Side-chain edits to a minibinder against an Armatimonadota PEP-CTERM protein

The site posed a mixed chemical problem: its strands and loops set aspartates among aromatic rings, so a partner had to accommodate negative charge while covering nonpolar surface. The target was a PEP-CTERM protein-sorting domain-containing protein from Armatimonadota, and the binder was a helical minibinder of 83 residues. All structures and effects came from computed models of the complex, and none was measured.

Target sequence: MKKLLGLLAVTSAASFGTAAVYFHATVGIDSMDEYGDPDNVVHLVDLGGGNPVTVNSVAWDVDLFADSPSYLSEISVAIMHTGLSGFTLTPGTGDNFPGSDTYTGGPDALGLVLPDGFLRLEFFEWYDDYIDDWDGVWEDGGLTFDYTVVPEPASMIALGAGFAAVMARRRRK

Starting binder: SEREERGEEGIRLFAEMDAMILDLVKEALASGMSPEEAEERVMAILSAYVERNPGSPVSKVLMQMSDRMVRRKIRKMIREVLA

Backbone model:
Amino acid sequence: MKKLLGLLAVTSAASFGTAAVYFHATVGIDSMDEYGDPDNVVHLVDLGGGNPVTVNSVAWDVDLFADSPSYLSEISVAIMHTGLSGFTLTPGTGDNFPGSDTYTGGPDALGLVLPDGFLRLEFFEWYDDYIDDWDGVWEDGGLTFDYTVVPEPASMIALGAGFAAVMARRRRK
Amino acid sequence: SEREERGEEGIRLFAEMDAMILDLVKEALASGMSPEEAEERVMAILSAYVERNPGSPVSKVLMQMSDRMVRRKIRKMIREVLA
């Protein structure tokens, strides 16, 4: 019993993190150019408050518009850390035509680590060399991120010590 | 499939709308209007067209677009014509 409780305390301390949900509204966001273009809309979101973050998943419920010659399938968002590594999401995948549509999907697992706790969202369009400038809009809706704030090692030790102290007090009684 | 047919029709309708707007842009610029004047002229013509022809395929596409998106398309075509 005591060995099992000690093992659980260590296992629980190793699993510590604060789970949270962030909703990013996508209302009237222009999707202008290919990834990396300085004209693209970029949003930086402080999820970590000074701590690393793991973004566990993304879900979406979005209304998109693609103006010709753009396609709905080209409207995308890069979901990255500030070092420019991460994932791309294309809600209209397979819809190779202009117009308006609504896309709902996820949650999709990401496992994206944000070492500085900042989520970088860049809104862009895929294209090839034979296609003119693209024009798309995220008209309404948003992205829902499930994430975990990973406390500093000192904070993890403090949480484990607090748990052990609670267990020790129970045993006194 | 119905989604494939919708996609093909959408491509055709946007192409028809684009041809109409491009003709209007060319006419406005040929009359000596500045880019800003041409944009406002084309916007006025498109608004009147939608009002008089609300059931037309082009009007249905235009009604899905915000004024901001229509103006952006017009400005892009103006830049292409003047290039």
């Amino acid at each position: 019993m005591k060995k099992l409780l000690g093992l659980l305390a260590v296992t629980s301390a190793a699993s510590f993190g604060t789970a949270a949900v962030y909703f990013h509204a996508t209302v009237g966001i222009d999707s202008m150019d290919e990834y990396g273009d300085p004209d693209n809309v970029v949003h930086l979101v402080d999820l970590g408050g000074g701590n690393p973050v793991t973004v566990n998943s993304v879900a979406w419920d979005v209304d998109l518009f693609a103006d010709s010659p753009s396609y709905l399938s080209e409207i995308s968002v890069a979901i990255m850390h500030t070092g420019l590594s991460g994932f791309t999401l294309t809600p209209g995948t397979g819809d190779n035509f202009p117009g308006s549509d609504t896309y709902t999907g996820g949650p999709d697992a990401l496992g994206l680590v944000l070492p500085d706790g900042f989520l970088r969202l860049e809104f862009f369009e895929w294209y090839d060399d034979y296609i003119d400038d693209w024009d798309g809009v995220w008209e309404d809706g948003g992205l829902t991120f499930d994430y975990t704030v990973v406390p500093e090692p000192a904070s993890m030790i403090a949480l484990g010590a607090g748990f052990a102290a609670v267990m020790a007090r129970r045993r006194r009684k | 499939s119905e989604r494939e047919e919708r996609g093909e029709e959408g491509i055709r309708l946007f192409a028809e709308m684009d041809a109409m707007i491009l003709d209007l842009v060319k006419e406005a610029l040929a009359s000596g209007m500045s880019p800003e004047e041409a944009e406002e002229r084309v916007m006025a013509i498109l608004s009147a067209y939608v009002e008089r022809n609300p059931g037309s395929p082009v009007s249905k596409v235009l009604m899905q677009m915000s004024d901001r998106m229509v103006r952006r398309k017009i400005r892009k075509m103006i830049r292409e014509v003047l290039a």

Each mutant was made from the reference, the best design up to that point, and compared with it. Edits always denote binder residues.

1. I11Y+S59N likely disfavored complex formation. In helix 1, binder I11 had packed against target F97, whereas S59 in helix 3 had no stable contact. The mutant could not be placed reliably on the target. A bulkier ring may have fitted poorly beside F97, but the edits were not separated. The starting design remained the reference.

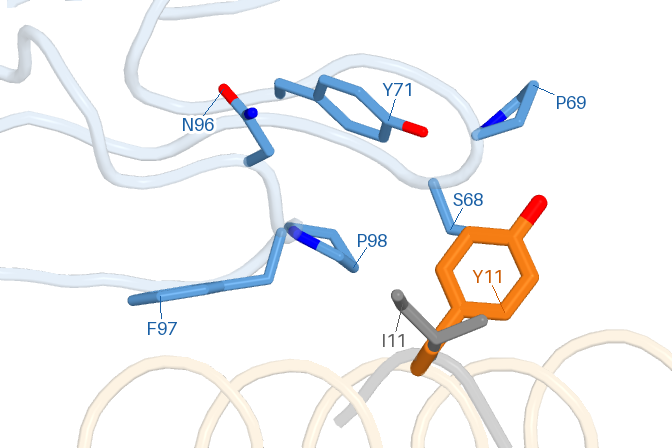
I11Y near target N96, F97 and P98, with the old side chain in gray, the new one in orange and target residues in blue. These views use one predicted model apiece and draw its polar contacts as dashes; the text goes by what most predictions agree on, which may be fewer bonds.

2. Relative to the reference, R68Q+K73H was predicted to bind worse. In helix 4, binder R68 had formed a salt bridge with target D30, while K73 had paired with target D67 and hydrogen-bonded to target S68. No dependable binding geometry emerged, plausibly because glutamine and a largely neutral histidine offered the aspartates little countercharge. Neither edit was kept.

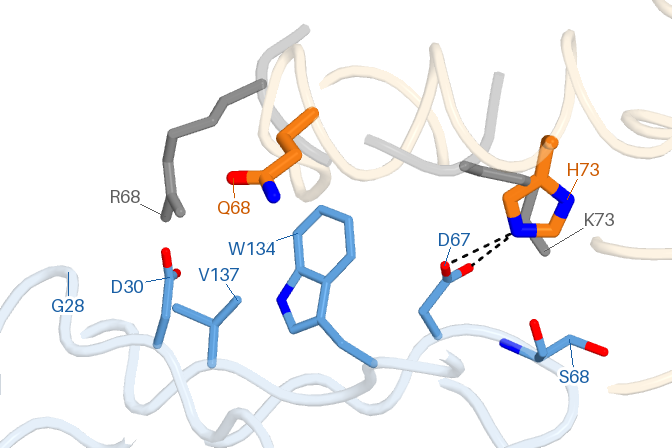
R68Q+K73H near target D30, D67 and S68.

3. After R6Y+R72N, the predicted affinity was far lower. Binder R6 in helix 1 had only grazed target D101, while R72 in helix 4 had bridged target D30 and D135. The mutant's position was uncertain. Both edits removed positive charge, but the contacts did not establish which mattered or why. The pair was discarded.

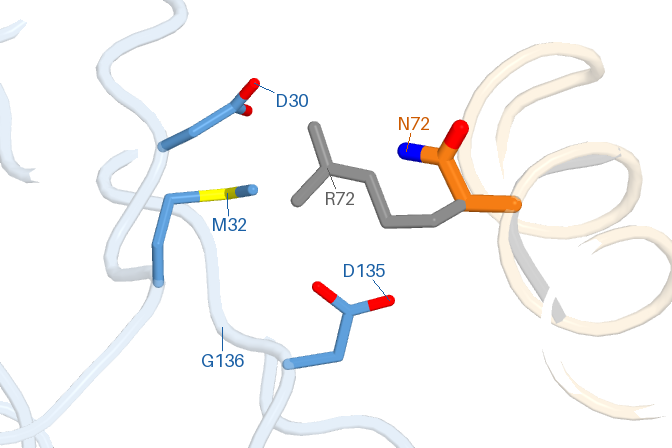
R72N, overlaid on the earlier design's pose, near target D30 and D135.

4. F14M+K73R severely compromised the modelled affinity. Binder F14 in helix 1 had packed against target F65, S68, P98 and G99, a surface that flexible methionine might cover less well than a flat ring. Arginine preserved the charge that K73 had presented to target D67, though in a different shape. The model found no convincing pose, and the reference stood.

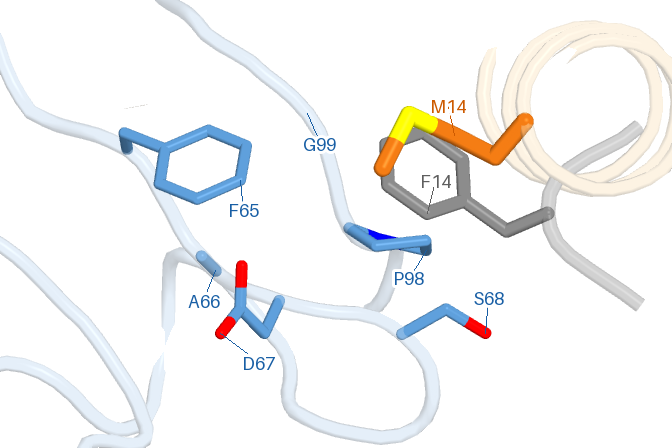
F14M near target F65, S68, P98 and G99.

5. M17A+K73E made predicted binding much weaker. Binder M17 in helix 1 had made only marginal contact with target D67. K73E put a carboxylate where lysine had paired with that aspartate, so repulsion was a reasonable inference, although the complex was too uncertain to show it. Both edits were dropped.

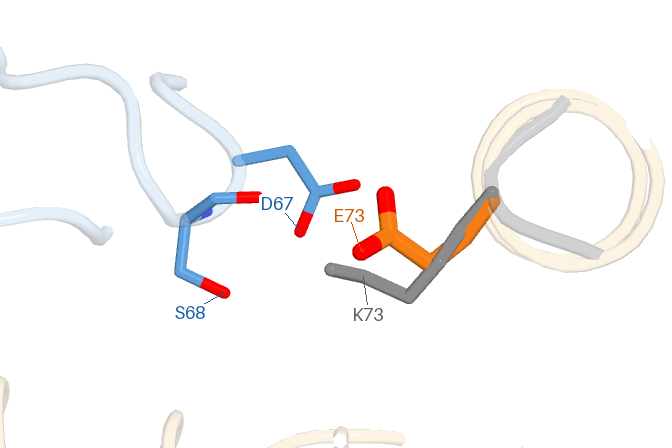
K73E, overlaid on the earlier design's pose, near target D67 and S68.

6. With I11V+F14E present, the binder's hold was expected to loosen greatly. Valine shortened the side chain that had met target F97, and glutamate replaced the ring lying against target F65 and P98. No reliable pose was obtained. Burying a charge on that nonpolar surface would probably have been costly. The reference was unchanged.

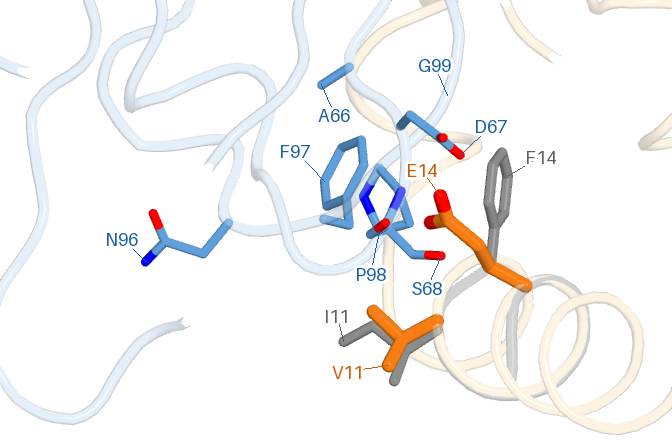
I11V+F14E, overlaid on the earlier design's pose, near target S68, F97, P98 and G99.

7. F14M+L82S likely disfavored complex formation, and by a wide margin. Binder L82, near the end of helix 4, had no persistent target contact, and the mutant again lacked a well-defined pose. Sharing F14M with mutant 4 pointed to the missing ring as the cause, although an effect of L82S on the fold could not be excluded. Neither edit was retained.

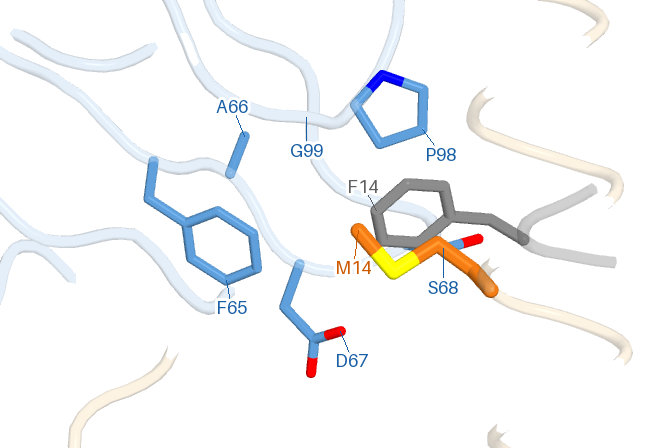
F14M beside target F65, A66, P98 and G99.

8. Compared with the reference, I11A+R72K probably bound worse in the model. Alanine removed most of the side chain that had packed on target F97, while lysine kept the charge facing target D30 and D135. The binding geometry was unresolved, so lost packing at position 11 remained only a possible explanation. The starting design was still the reference.

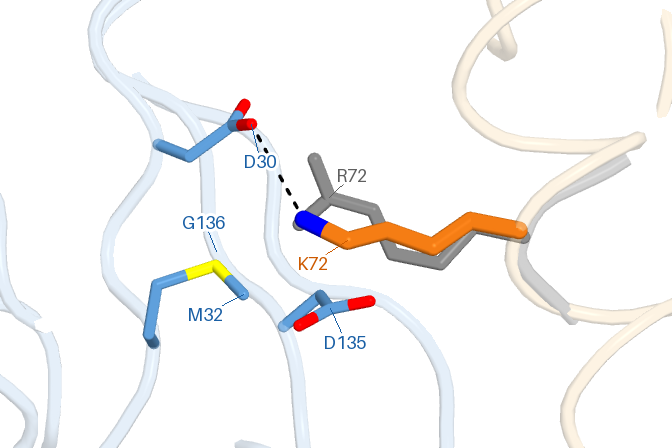
R72K near target D30, M32 and D135.

9. After G10Y+R72V, the computed affinity was higher. Binder G10 in helix 1 had scarcely reached target P98, whereas tyrosine packed on target F97, P98 and G99 and hydrogen-bonded to the S100 backbone. V72 gave up the salt bridges to target D30 and D135 and packed on W134. Binder K76 also gained a hydrogen bond to the target W134 backbone, and binder R79 a salt bridge with target D133. The added contacts apparently outweighed those lost, and this mutant became the reference.

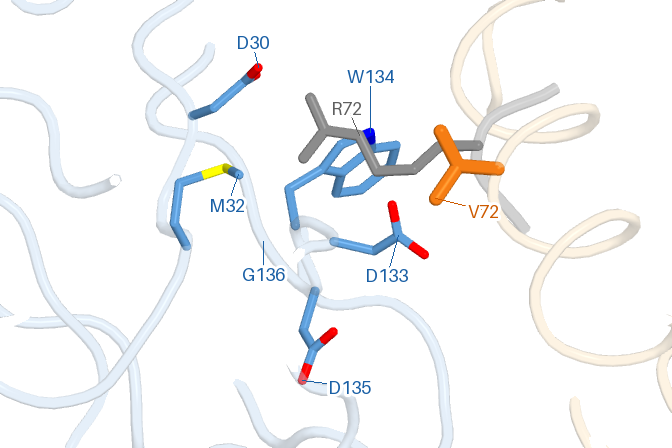
R72V near target D30, D133, W134 and D135.

10. I11R+K76R boosted the predicted affinity. Binder R11 still packed on target F97 and added a hydrogen bond to the N96 backbone, as suits a long aliphatic stem with a polar tip. In helix 4, K76 had contacted target Y130, D133, W134 and D135; R76 instead paired with D133 and hydrogen-bonded to the target S68 backbone. Binder M65 and M69 gained packing on target D67 and G136, respectively. Both edits were carried forward, their separate contributions unknown.

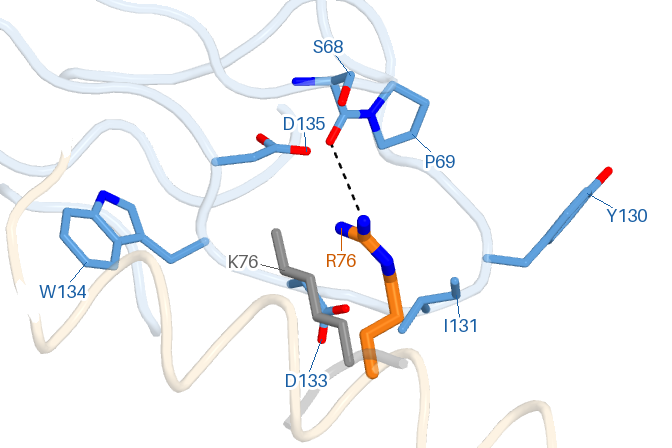
K76R near target S68, Y130, D133, W134 and D135.

11. V72R+E80Q made predicted binding essentially no different. The restored arginine exchanged packing on target D133 and W134 for a salt bridge with D135, which binder R76 also engaged. Binder R68 and M69, however, lost their packing on W134. In helix 4, E80 had lacked a stable contact, and Q80 only brushed target D133. Gains in charge pairing seemed to offset losses in packing, and mutant 10 remained the reference.

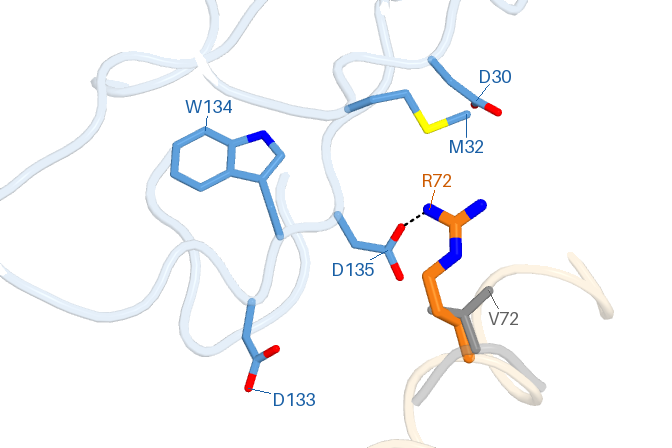
V72R near target D133, W134 and D135.

12. With M17K+Q64M in place, the binder's hold was predicted to tighten. Where methionine had hardly met target D67, K17 formed a salt bridge with it and hydrogen-bonded to target S68. In helix 3, position 64 traded a hydrogen bond to target S100 for packing on target F65. Binder R76 gained a hydrogen bond to the target W134 backbone, while binder M65, M69 and K73 each gave up some contact. Matching a cation to the aspartate and a nonpolar chain to the ring plausibly explained the gain, and both edits entered the reference.

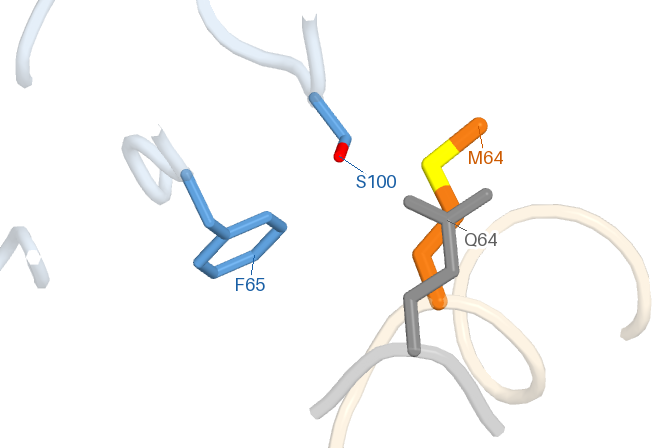
Q64M near target F65 and S100.

13. M65A+V72Q likely left complex formation about unaffected. In the binder's loop, A65 still packed on target F65, suggesting that methionine's length was unnecessary. Q72 kept valine's packing on target W134 and added a hydrogen bond to its backbone. Elsewhere, binder M69 reached target D135, but binder R6 lost its salt bridge with target D95 and binder Y10 its packing on target P98. Mutant 12 stayed the reference.

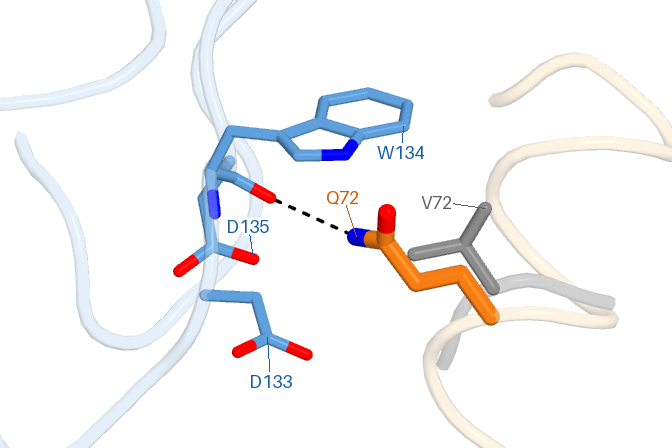
V72Q near target D133, W134 and D135.

14. Relative to the reference, R68H+R79I was expected to bind worse. Binder H68 packed on target W134 but lacked arginine's salt bridge with target D30. Further along helix 4, I79 lost the salt bridge with target D133 and found no lasting substitute. Binder M69 also left W134. As in mutant 2, removing cations that faced aspartates was a plausible cause, and the edits were not adopted.

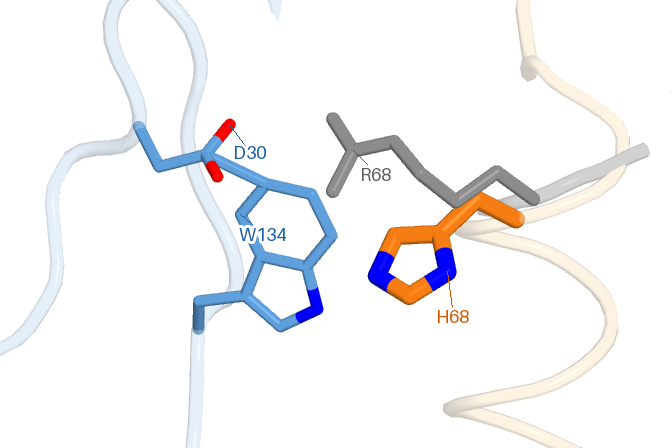
R68H near target D30 and W134.

15. After M65E+M69L, the modelled affinity was lower. Binder E65 still touched target F65 but brought negative charge close to target D67. In helix 4, L69 kept methionine's packing on target F65 and V137 but not on W134. Binder K17 and R76 lost hydrogen bonds to target S68 and W134, respectively, although binder R3 gained packing on target F97. Repulsion, shorter reach or both could have been responsible. The reference was retained.

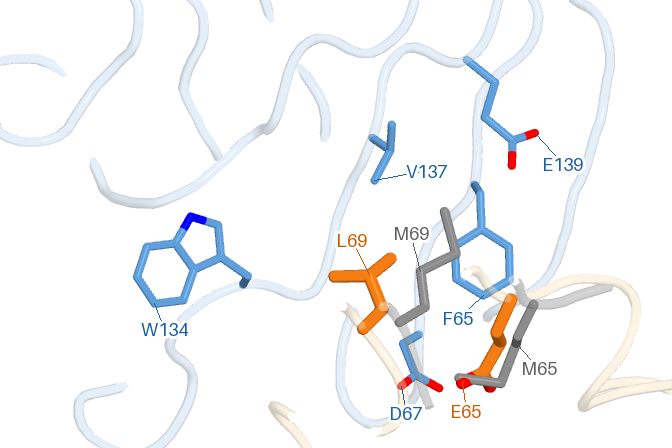
M65E+M69L near target F65, D67, W134 and V137.

16. R6H+M65A boosted the computed affinity. Binder H6 kept arginine's packing on target F97 but lost the salt bridges with D95 and D101, and A65 again stayed against target F65. Binder M69 and R76 gained packing on target D135 and D133, respectively, whereas Y10 withdrew from target F97 and P98 and R76 lost its hydrogen bond to W134. These contacts did not readily explain the gain. Comparison with mutant 13 hinted at R6H, but neither edit was tested alone. Both were kept.

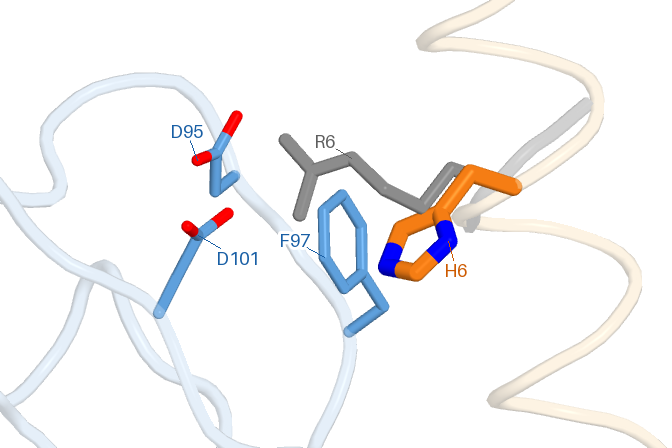
R6H near target D95, F97 and D101.

Mutant 16 was the best design overall. It carried R6H+G10Y+I11R+M17K+Q64M+M65A+R72V+K76R, had a confidently modelled interface and was predicted to bind far better than the starting design.

Final binder: SEREEHGEEYRRLFAEKDAMILDLVKEALASGMSPEEAEERVMAILSAYVERNPGSPVSKVLMMASDRMVRVKIRRMIREVLA

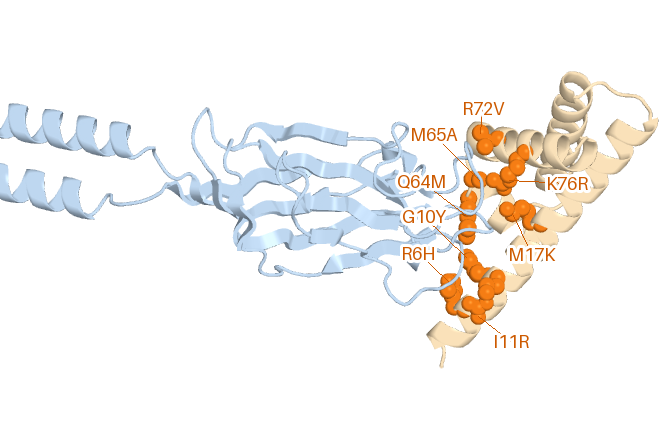
The final complex, with the target in pale blue, the binder in pale orange and side chains that differ from the start as orange spheres.

The predictions favored a nonpolar center bordered by well-placed cations, though the paired edits left individual roles inferred. The center comprised an aromatic ring at binder position 14 against target F65, P98 and G99, methionines at 64 and 69 against F65, and alanine sufficing at 65; M69 also reached target W134. Along the neighboring target loop, the favored binder residues were histidine at 6 and arginine at 11, both on F97, and tyrosine at 10, on G99. Positive charge was favored where binder K17 and K73 met target D67, R68 met D30, and R76 and R79 met D133, while the unedited R3 paired with D95 and D101. Salt bridges were dispensable at 6 and 72, and the latter accepted valine, glutamine or arginine in the later designs. The predictions argued against replacing F14 or K73, shrinking position 11, removing the charge at 68 or 79, and introducing acids near target D67 or the nonpolar center.